The target is a DUF427 domain-containing protein: MKALVGDTVVAEAASEAVVLVEGNAYFPPDSVTADVLRDSPTPYTCPWKGRARYHDVVIGETVLRDGAWSYPDIKESAAVRVGRDFSGYVAFDVREVRIEN

The starting binder, a nanobody numbered sequentially along its chain: QWQLVESGGGLVQAGGSLRLSCTASGRTISNNFLGWYRQTAGNEREWVAYISDYGRTYYADSVKGRFTISRDNAKNTVYLQMNSLKPEDTAVYYCAATQSRRVRLSGTDTVDSWGQGTPVTVSS

Computed backbone of the complex, before any changes:
């Protein structure tokens, strides 16, 4: 499974390593291309997943403001509900980032 | 719609410095990317710098280390400090604002509003 901005791969992992949550593909942090994510101060807390961390996606001269997010420490009940601990996994905004199998 | 007004342009000798200001009206700058572009006669507008709504800065390679973009949200103003100026920096400088979630640093397609421009001349 790949996440792409134009022709640039920003994440790539085997489909079984990706966690699908609410229709979003959560990629392992070590599968994300080096140096494409920048921390964003945008605050958000999901009622059932926990505190989110937003990232800008920066590729060459393109900046996707809050184009990615992660939950660095999901609630235990979220891990039980999903059946996997996806803490630190990175999801992408599909309006700007293409997901390919 | 934004109204953007640049100031601080003028004539300066090579090696000199200028500080450009851009004051916005109609909306606050607190939620927007703000940038500077420049244009020479017969050419397209060239990107110089951007600053994000939270203060992260981006620079064209030709100005890295010489120019500094900053913002003062309380004054609704963005600045461009231009140091070590070269004759090649001679241009009309434009302030730009975008509300887009996607910003193309070198493109103009994500710009919502432009200033009138302020001319800068760097003499050799």
């Amino acid at each position: 499974m790949k996440a792409l901005v134009g022709d640039t791969v920003v994440a790539e992992a085997a489909s079984e390593a990706v966690v699908l949550v609410e229709g979003n593909a959560y990629f392992p942090p070590d599968s994300v291309t080096a140096d494409v994510l920048r921390d964003s101060p945008t605050p958000y807390t999901c009622p059932w997943k926990g505190r989110a961390r937003y990232h800008d996606v920066v590729i060459g001269e393109t900046v996707l403001r809050d184009g990615a997010w992660s939950y660095p420490d999901i609630k235990e009940s979220a891990a039980v509900r999903v059946g996997r601990d996806f803490s630190g996994y990175v999801a992408f905004d599909v309006r700007e980032v293409r997901i390919e199998n | 719609q934004w109204q953007l007004v640049e100031s601080g342009g003028g004539l300066v000798q090579a090696g000199g410095s200028l500080r450009l200001s851009c004051t916005a009206s109609g909306r606050t700058i607190s939620n927007n990317f703000l940038g500077w572009y420049r244009q020479t006669a017969g050419n397209e507008r060239e990107w110089v710098a951007y600053i994000s709504d939270y203060g992260r800065t981006y620079y064209a390679d030709s100005v890295k280390g010489r120019f500094t973009i900053s913002r003062d949200n309380a004054k609704n103003t963005v600045y461009l400090q231009m140091n070590s100026l070269k004759p090649e920096d001679t241009a009309v400088y434009y302030c730009a604002a975008t509300q887009s979630r996607r910003v193309r640093l070198s493109g103009t397609d994500t710009v919502d509003s432009w200033g009138q421009g302020t001319p800068v001349t760097v003499s050799s």

All structures and binding effects described here were computed, and experiments would be needed to confirm them.

## Mutant 1: Y54D and R102Y

Together, Y54D in CDR2 and R102Y in CDR3 weakened the modelled interaction relative to the starting design, which remained the reference (the best design so far). Binder Y54 had rested against target P41 and R65 and hydrogen-bonded to target D56, while binder R102 had contacted target L64 and formed a salt bridge with E96. The mutant could not be placed reliably, and neither substitution could be blamed alone.

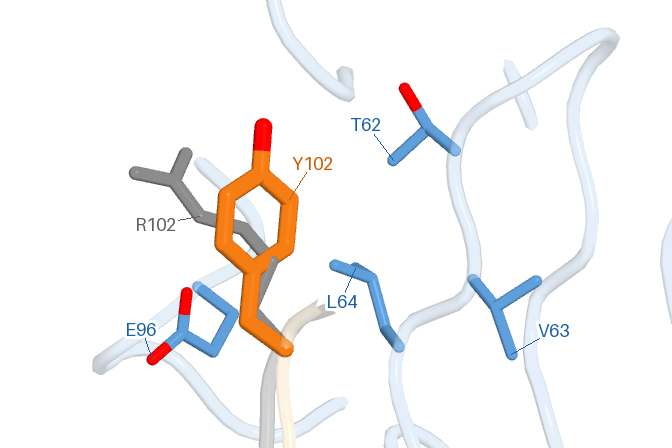
R102Y near target T62, V63, L64 and E96, with the old side chain gray, the new one orange and target residues blue. Only one of the repeated predictions is pictured each time, with dashes for its possible hydrogen bonds; the text follows the consensus of the predictions, so the two can differ.

## Mutant 2: S106T

S106T, in CDR3, underperformed in silico. The serine had lain against target E61 and hydrogen-bonded to it. Threonine retains the hydroxyl, so its extra methyl may have been hard to accommodate, but there was no dependable pose to confirm this.

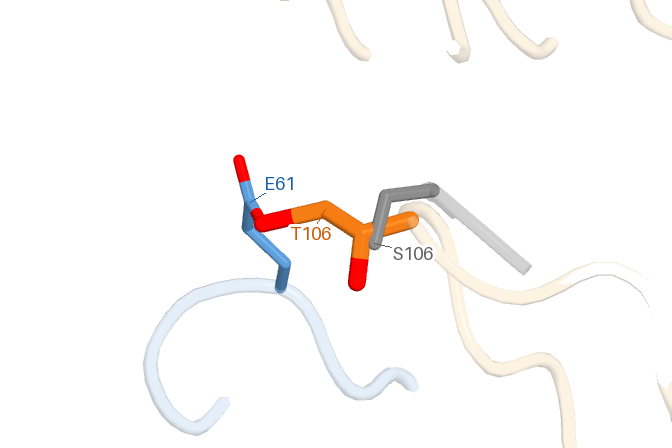
S106T beside target E61.

## Mutant 3: R102I

R102I produced a large predicted gain and became the reference. Isoleucine gave up the salt bridge with target E96 but still packed against L64 and E96. Binder N31 and S100 gained backbone hydrogen bonds to target R65, and binder R101 met target R95, although binder Y54 lost its packing against R65. A compact hydrophobic group apparently suited the surface beside target L64 better than a long, flexible cation.

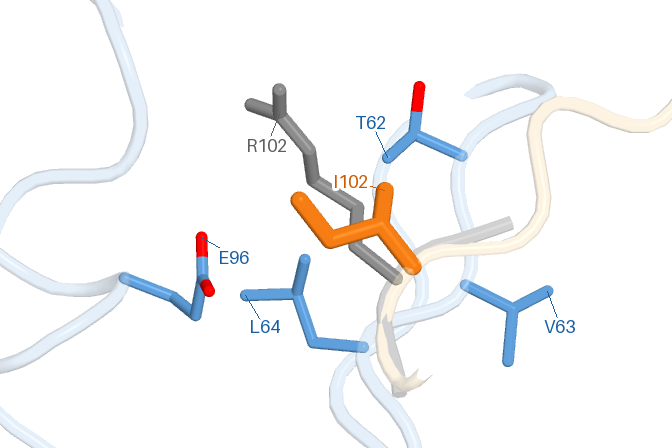
R102I with target T62, V63, L64 and E96.

## Mutant 4: T98E

With T98E in CDR3, the nanobody was much less likely to bind, by the model. The threonine had only grazed target R65, and the mutant had no reliable pose. The contacts left the size of the loss unexplained.

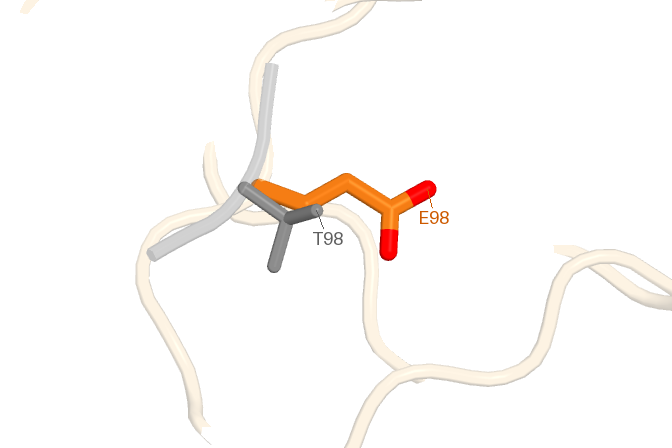
T98E laid onto the reference pose, with no target residue close enough to be drawn.

## Mutant 5: R56Y

The modelled interaction became much stronger with R56Y in CDR2, and this mutant became the reference. Binder R56 had pressed against target R38, bringing like charges together. Tyrosine preserved the packing and added a hydrogen bond to R38. Relief of repulsion probably helped, as may the aromatic ring, generally a good partner for arginine's flat guanidinium group.

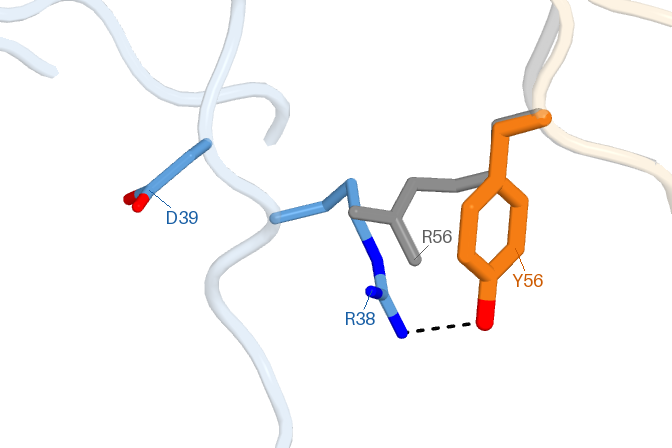
R56Y beside target R38 and D39.

## Mutant 6: Q99I

Q99I, in CDR3, brought a large predicted loss. Binder Q99 had made a backbone hydrogen bond to target R65, whereas isoleucine held no lasting contact. Binder Y58 gained packing against target R38, but binder Y56 lost its hydrogen bond there, and binder W47 and Y54 lost packing against target E61 and D56, respectively. A β-branched side chain may have altered the loop's shape, disturbing even a bond made by the backbone.

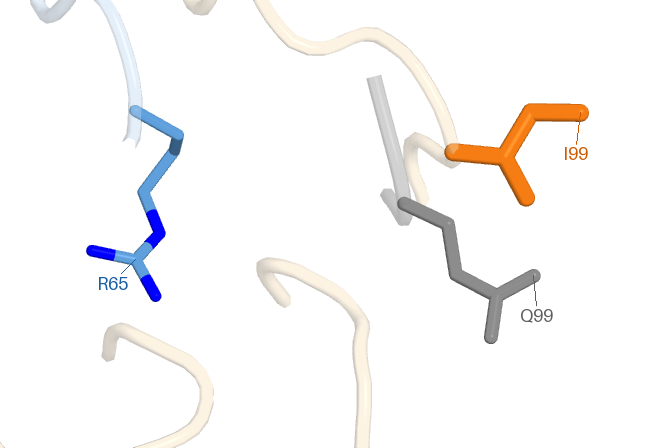
Q99I near target R65.

## Mutant 7: I102Y

I102Y underperformed the reference by a wide margin in silico. Isoleucine had contacted target L64 and E96, whereas tyrosine lay against T62 and L64. Neighbouring binder R101 lost its packing against target R95 and its salt bridge with E96, and binder Y54 lost packing against target D56. The ring was probably too bulky to let this part of CDR3 sit as before.

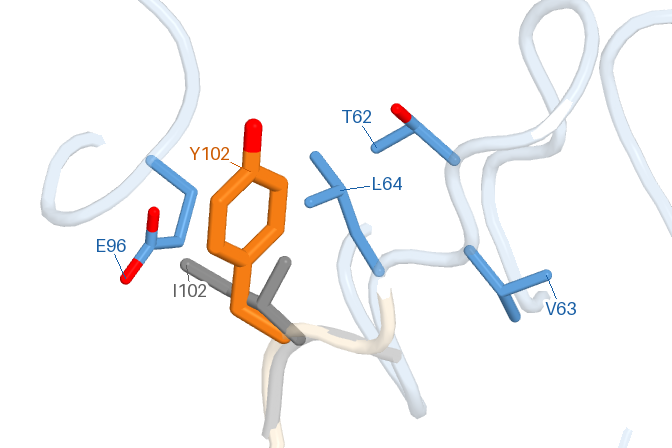
I102Y among target T62, V63, L64 and E96.

## Mutant 8: Y54R

Y54R weakened the modelled interaction. Tyrosine had packed against target P41 and D56 and hydrogen-bonded to the latter. Arginine instead ran along target D39, S40 and P41, forming a salt bridge with D39. Binder D53 came against target P41 and near the like-charged D56, while binder S100 lost its bond to target R65 and binder S106 its packing against target E61. The new ion pair apparently did not repay these rearrangements.

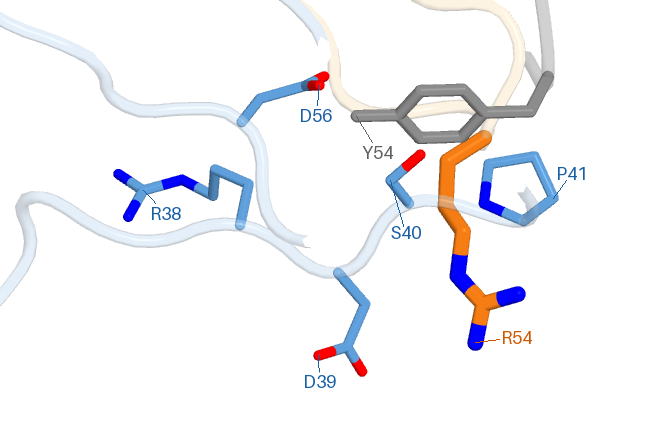
Y54R with target R38, D39, S40, P41 and D56.

## Mutant 9: F33Q and Q99D

Combining F33Q in CDR1 with Q99D gave a large predicted loss. Phenylalanine had covered target V63 and R65, but glutamine merely brushed R65. Binder position 99 lost its backbone hydrogen bond to that arginine, as did binder N31 and S100. New contacts, including binder Y50 against target V63 and binder Y54 against target R65, did not appear to compensate. The effects of the two substitutions could not be separated.

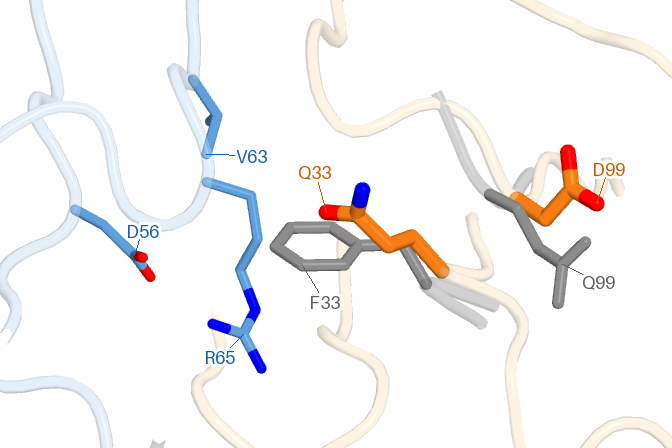
F33Q and Q99D near target D56, V63 and R65.

## Mutant 10: Y54I

By the model, Y54I made binding much less likely. Isoleucine touched target D39 and P41, but tyrosine's packing and hydrogen bond with target D56 were gone. Binder D53 approached that like-charged aspartate, and binder Y56 and S100 lost their hydrogen bonds to target R38 and R65, respectively. A branched hydrocarbon may have been a poor match for this largely polar patch.

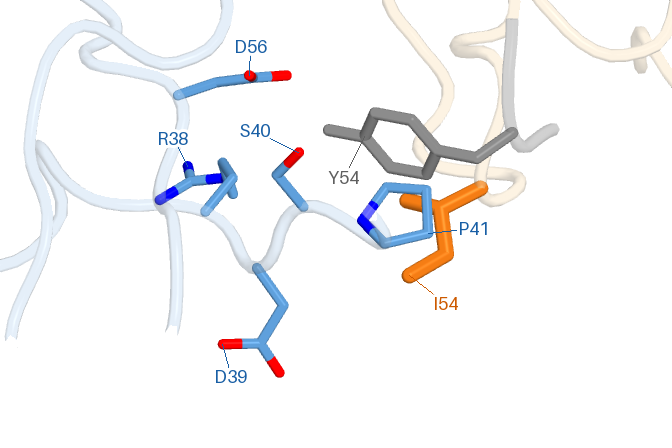
Y54I beside target R38, D39, S40, P41 and D56.

## Mutant 11: Y56Q

A predicted loss followed Y56Q. Tyrosine had both packed against target R38 and hydrogen-bonded to it, whereas glutamine scarcely reached it. Since both side chains are neutral, the comparison suggested that tyrosine contributed more than the removal of a positive charge, probably through the broad face of its ring.

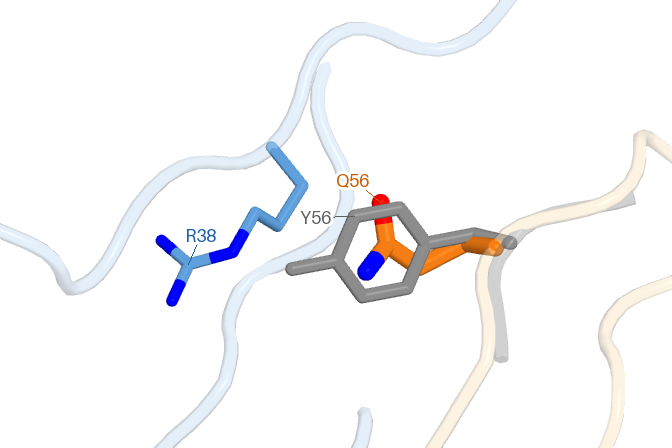
Y56Q next to target R38.

## Mutant 12: Y54E and Y56Q

Y54E with Y56Q made the modelled interaction much weaker. Glutamate lay along target D39, S40 and P41 and hydrogen-bonded to the S40 backbone, but it lost tyrosine's contacts with target D56 and placed a negative charge beside D39. Binder Q56 packed against target R38 without a hydrogen bond. The loss exceeded that of Y56Q alone, suggesting an added cost from the glutamate, plausibly through repulsion.

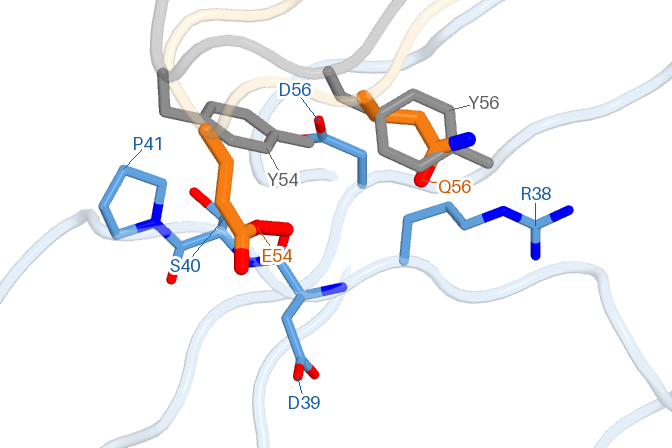
Y54E and Y56Q with target R38, D39, S40, P41 and D56.

## Mutant 13: F33D

In silico, F33D underperformed badly. Aspartate formed a salt bridge with target R65 but surrendered phenylalanine's packing against V63 and R65. Binder N31 and Y56 also lost hydrogen bonds to target R65 and R38, respectively. Nonpolar coverage seemed to matter more here than charge pairing, perhaps because a carboxylate is costly to strip of water.

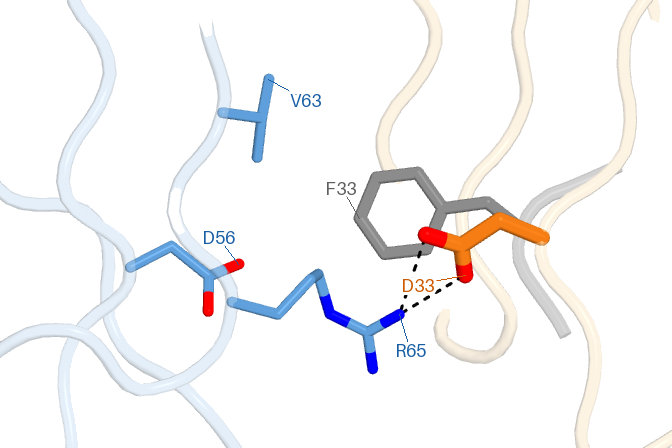
F33D near target D56, V63 and R65.

## Mutant 14: Y54G and I102V

The pair Y54G and I102V outperformed the reference in silico, and both were carried forward. Valine retained isoleucine's contacts with target L64 and E96. Glycine only skimmed target D39 and P41, giving up tyrosine's hold on D56, while binder D53 and Y56 gained packing against target P41 and D39, respectively. Removing the side chain may have let CDR2 settle closer, although neither substitution was tested alone.

The predicted gain came even though binder D53 neared target D56, binder Y56 lost its hydrogen bond to target R38, and binder W47 and S106 lost packing against target E61. Such changes alone were therefore unlikely to explain the earlier losses.

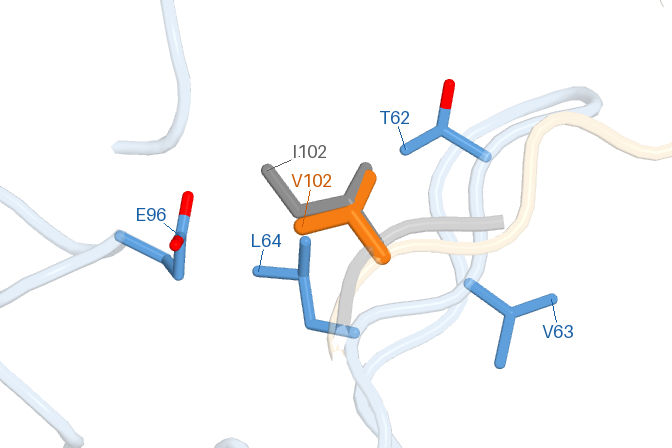
I102V with target T62, V63, L64 and E96.

## Mutant 15: R104S

R104S, in CDR3, left the modelled interaction essentially unchanged and was not retained. Arginine had made only glancing contact with target E61 and T62, and serine just brushed E61. Binder S100 lost its backbone hydrogen bond to target R65 at no evident cost. The side chain at binder position 104 appeared to contribute little.

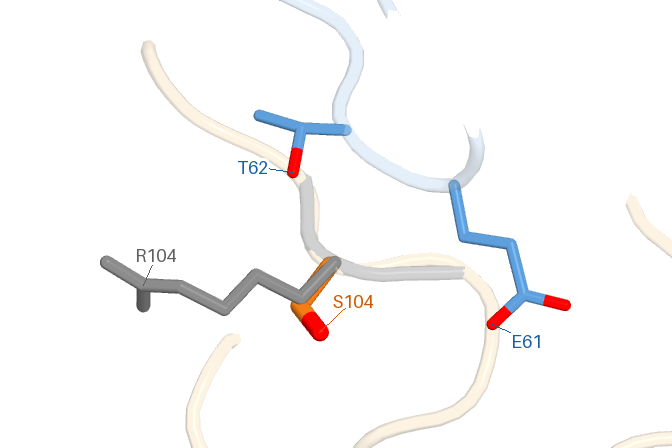
R104S beside target E61 and T62.

## Mutant 16: S52A

S52A, in CDR2, gave neither a predicted gain nor a loss, so the reference stood. Serine and alanine each lay at the fringe of target D56, suggesting that the hydroxyl was dispensable.

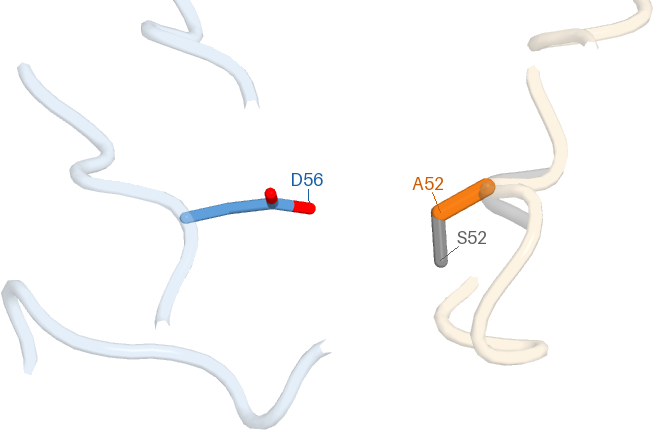
S52A near target D56.

## Mutant 17: F33I and R104M

The mutant carrying F33I and R104M was far less likely to bind, by the model. Isoleucine kept phenylalanine's contact with target R65 but lost V63. Methionine packed against target T62, which arginine had only grazed, and binder S100 lost its bond to target R65. The earlier single substitutions pointed to binder position 33 as the likelier cause, but this pair did not isolate it.

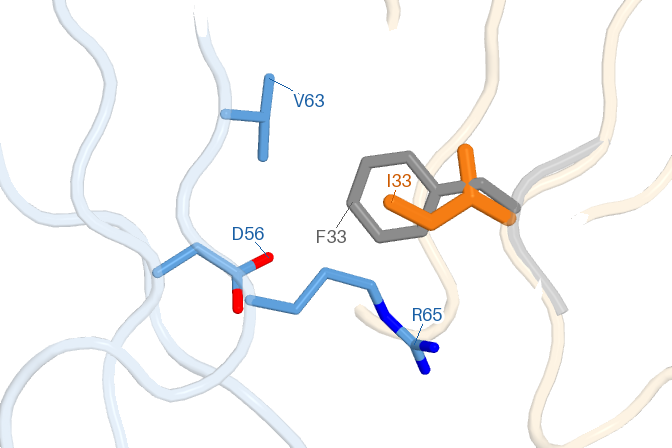
F33I with target D56, V63 and R65.

## The final design

The best design was mutant 14, which carried Y54G, R56Y and R102V relative to the start. It far outperformed the start in silico, and its interface was predicted with confidence.

Its sequence was: QWQLVESGGGLVQAGGSLRLSCTASGRTISNNFLGWYRQTAGNEREWVAYISDGGYTYYADSVKGRFTISRDNAKNTVYLQMNSLKPEDTAVYYCAATQSRVVRLSGTDTVDSWGQGTPVTVSS

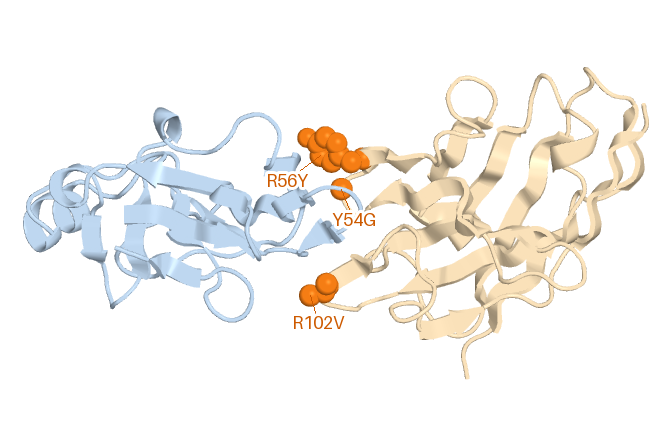
The final complex, with the target pale blue, the binder pale orange and the side chains that differ from the start as orange spheres.

## What the target wants from a binder

The predictions favored a CDR3 that paired with the target's backbone, with binder R101, V103 and L105 hydrogen-bonded to target R65, V63 and E61, respectively. Target R65 served as a hub, also bonding to the backbones of binder N31, T98, Q99 and S100 and forming a salt bridge with binder D53. Binder R101 paired with target E96, and binder Y58 rested on target V58 and V63.

Among the binder side chains varied, the model preferred phenylalanine at 33 to cover target V63 and R65, tyrosine at 56 against target R38, and a compact aliphatic residue, valine or isoleucine, at 102 beside target L64. It also favored keeping binder T98, Q99 and S106. Glycine at binder position 54 did well in company with V102, while positions 52 and 104 tolerated alanine and serine, respectively.

The predictions argued against a positive charge facing target R38, a bulky ring at binder position 102, and charged residues or isoleucine at 54. They also discouraged choosing a residue for its salt bridge alone: at binder positions 33, 54 and 102, a neutral side chain outperformed an ion-paired one in silico.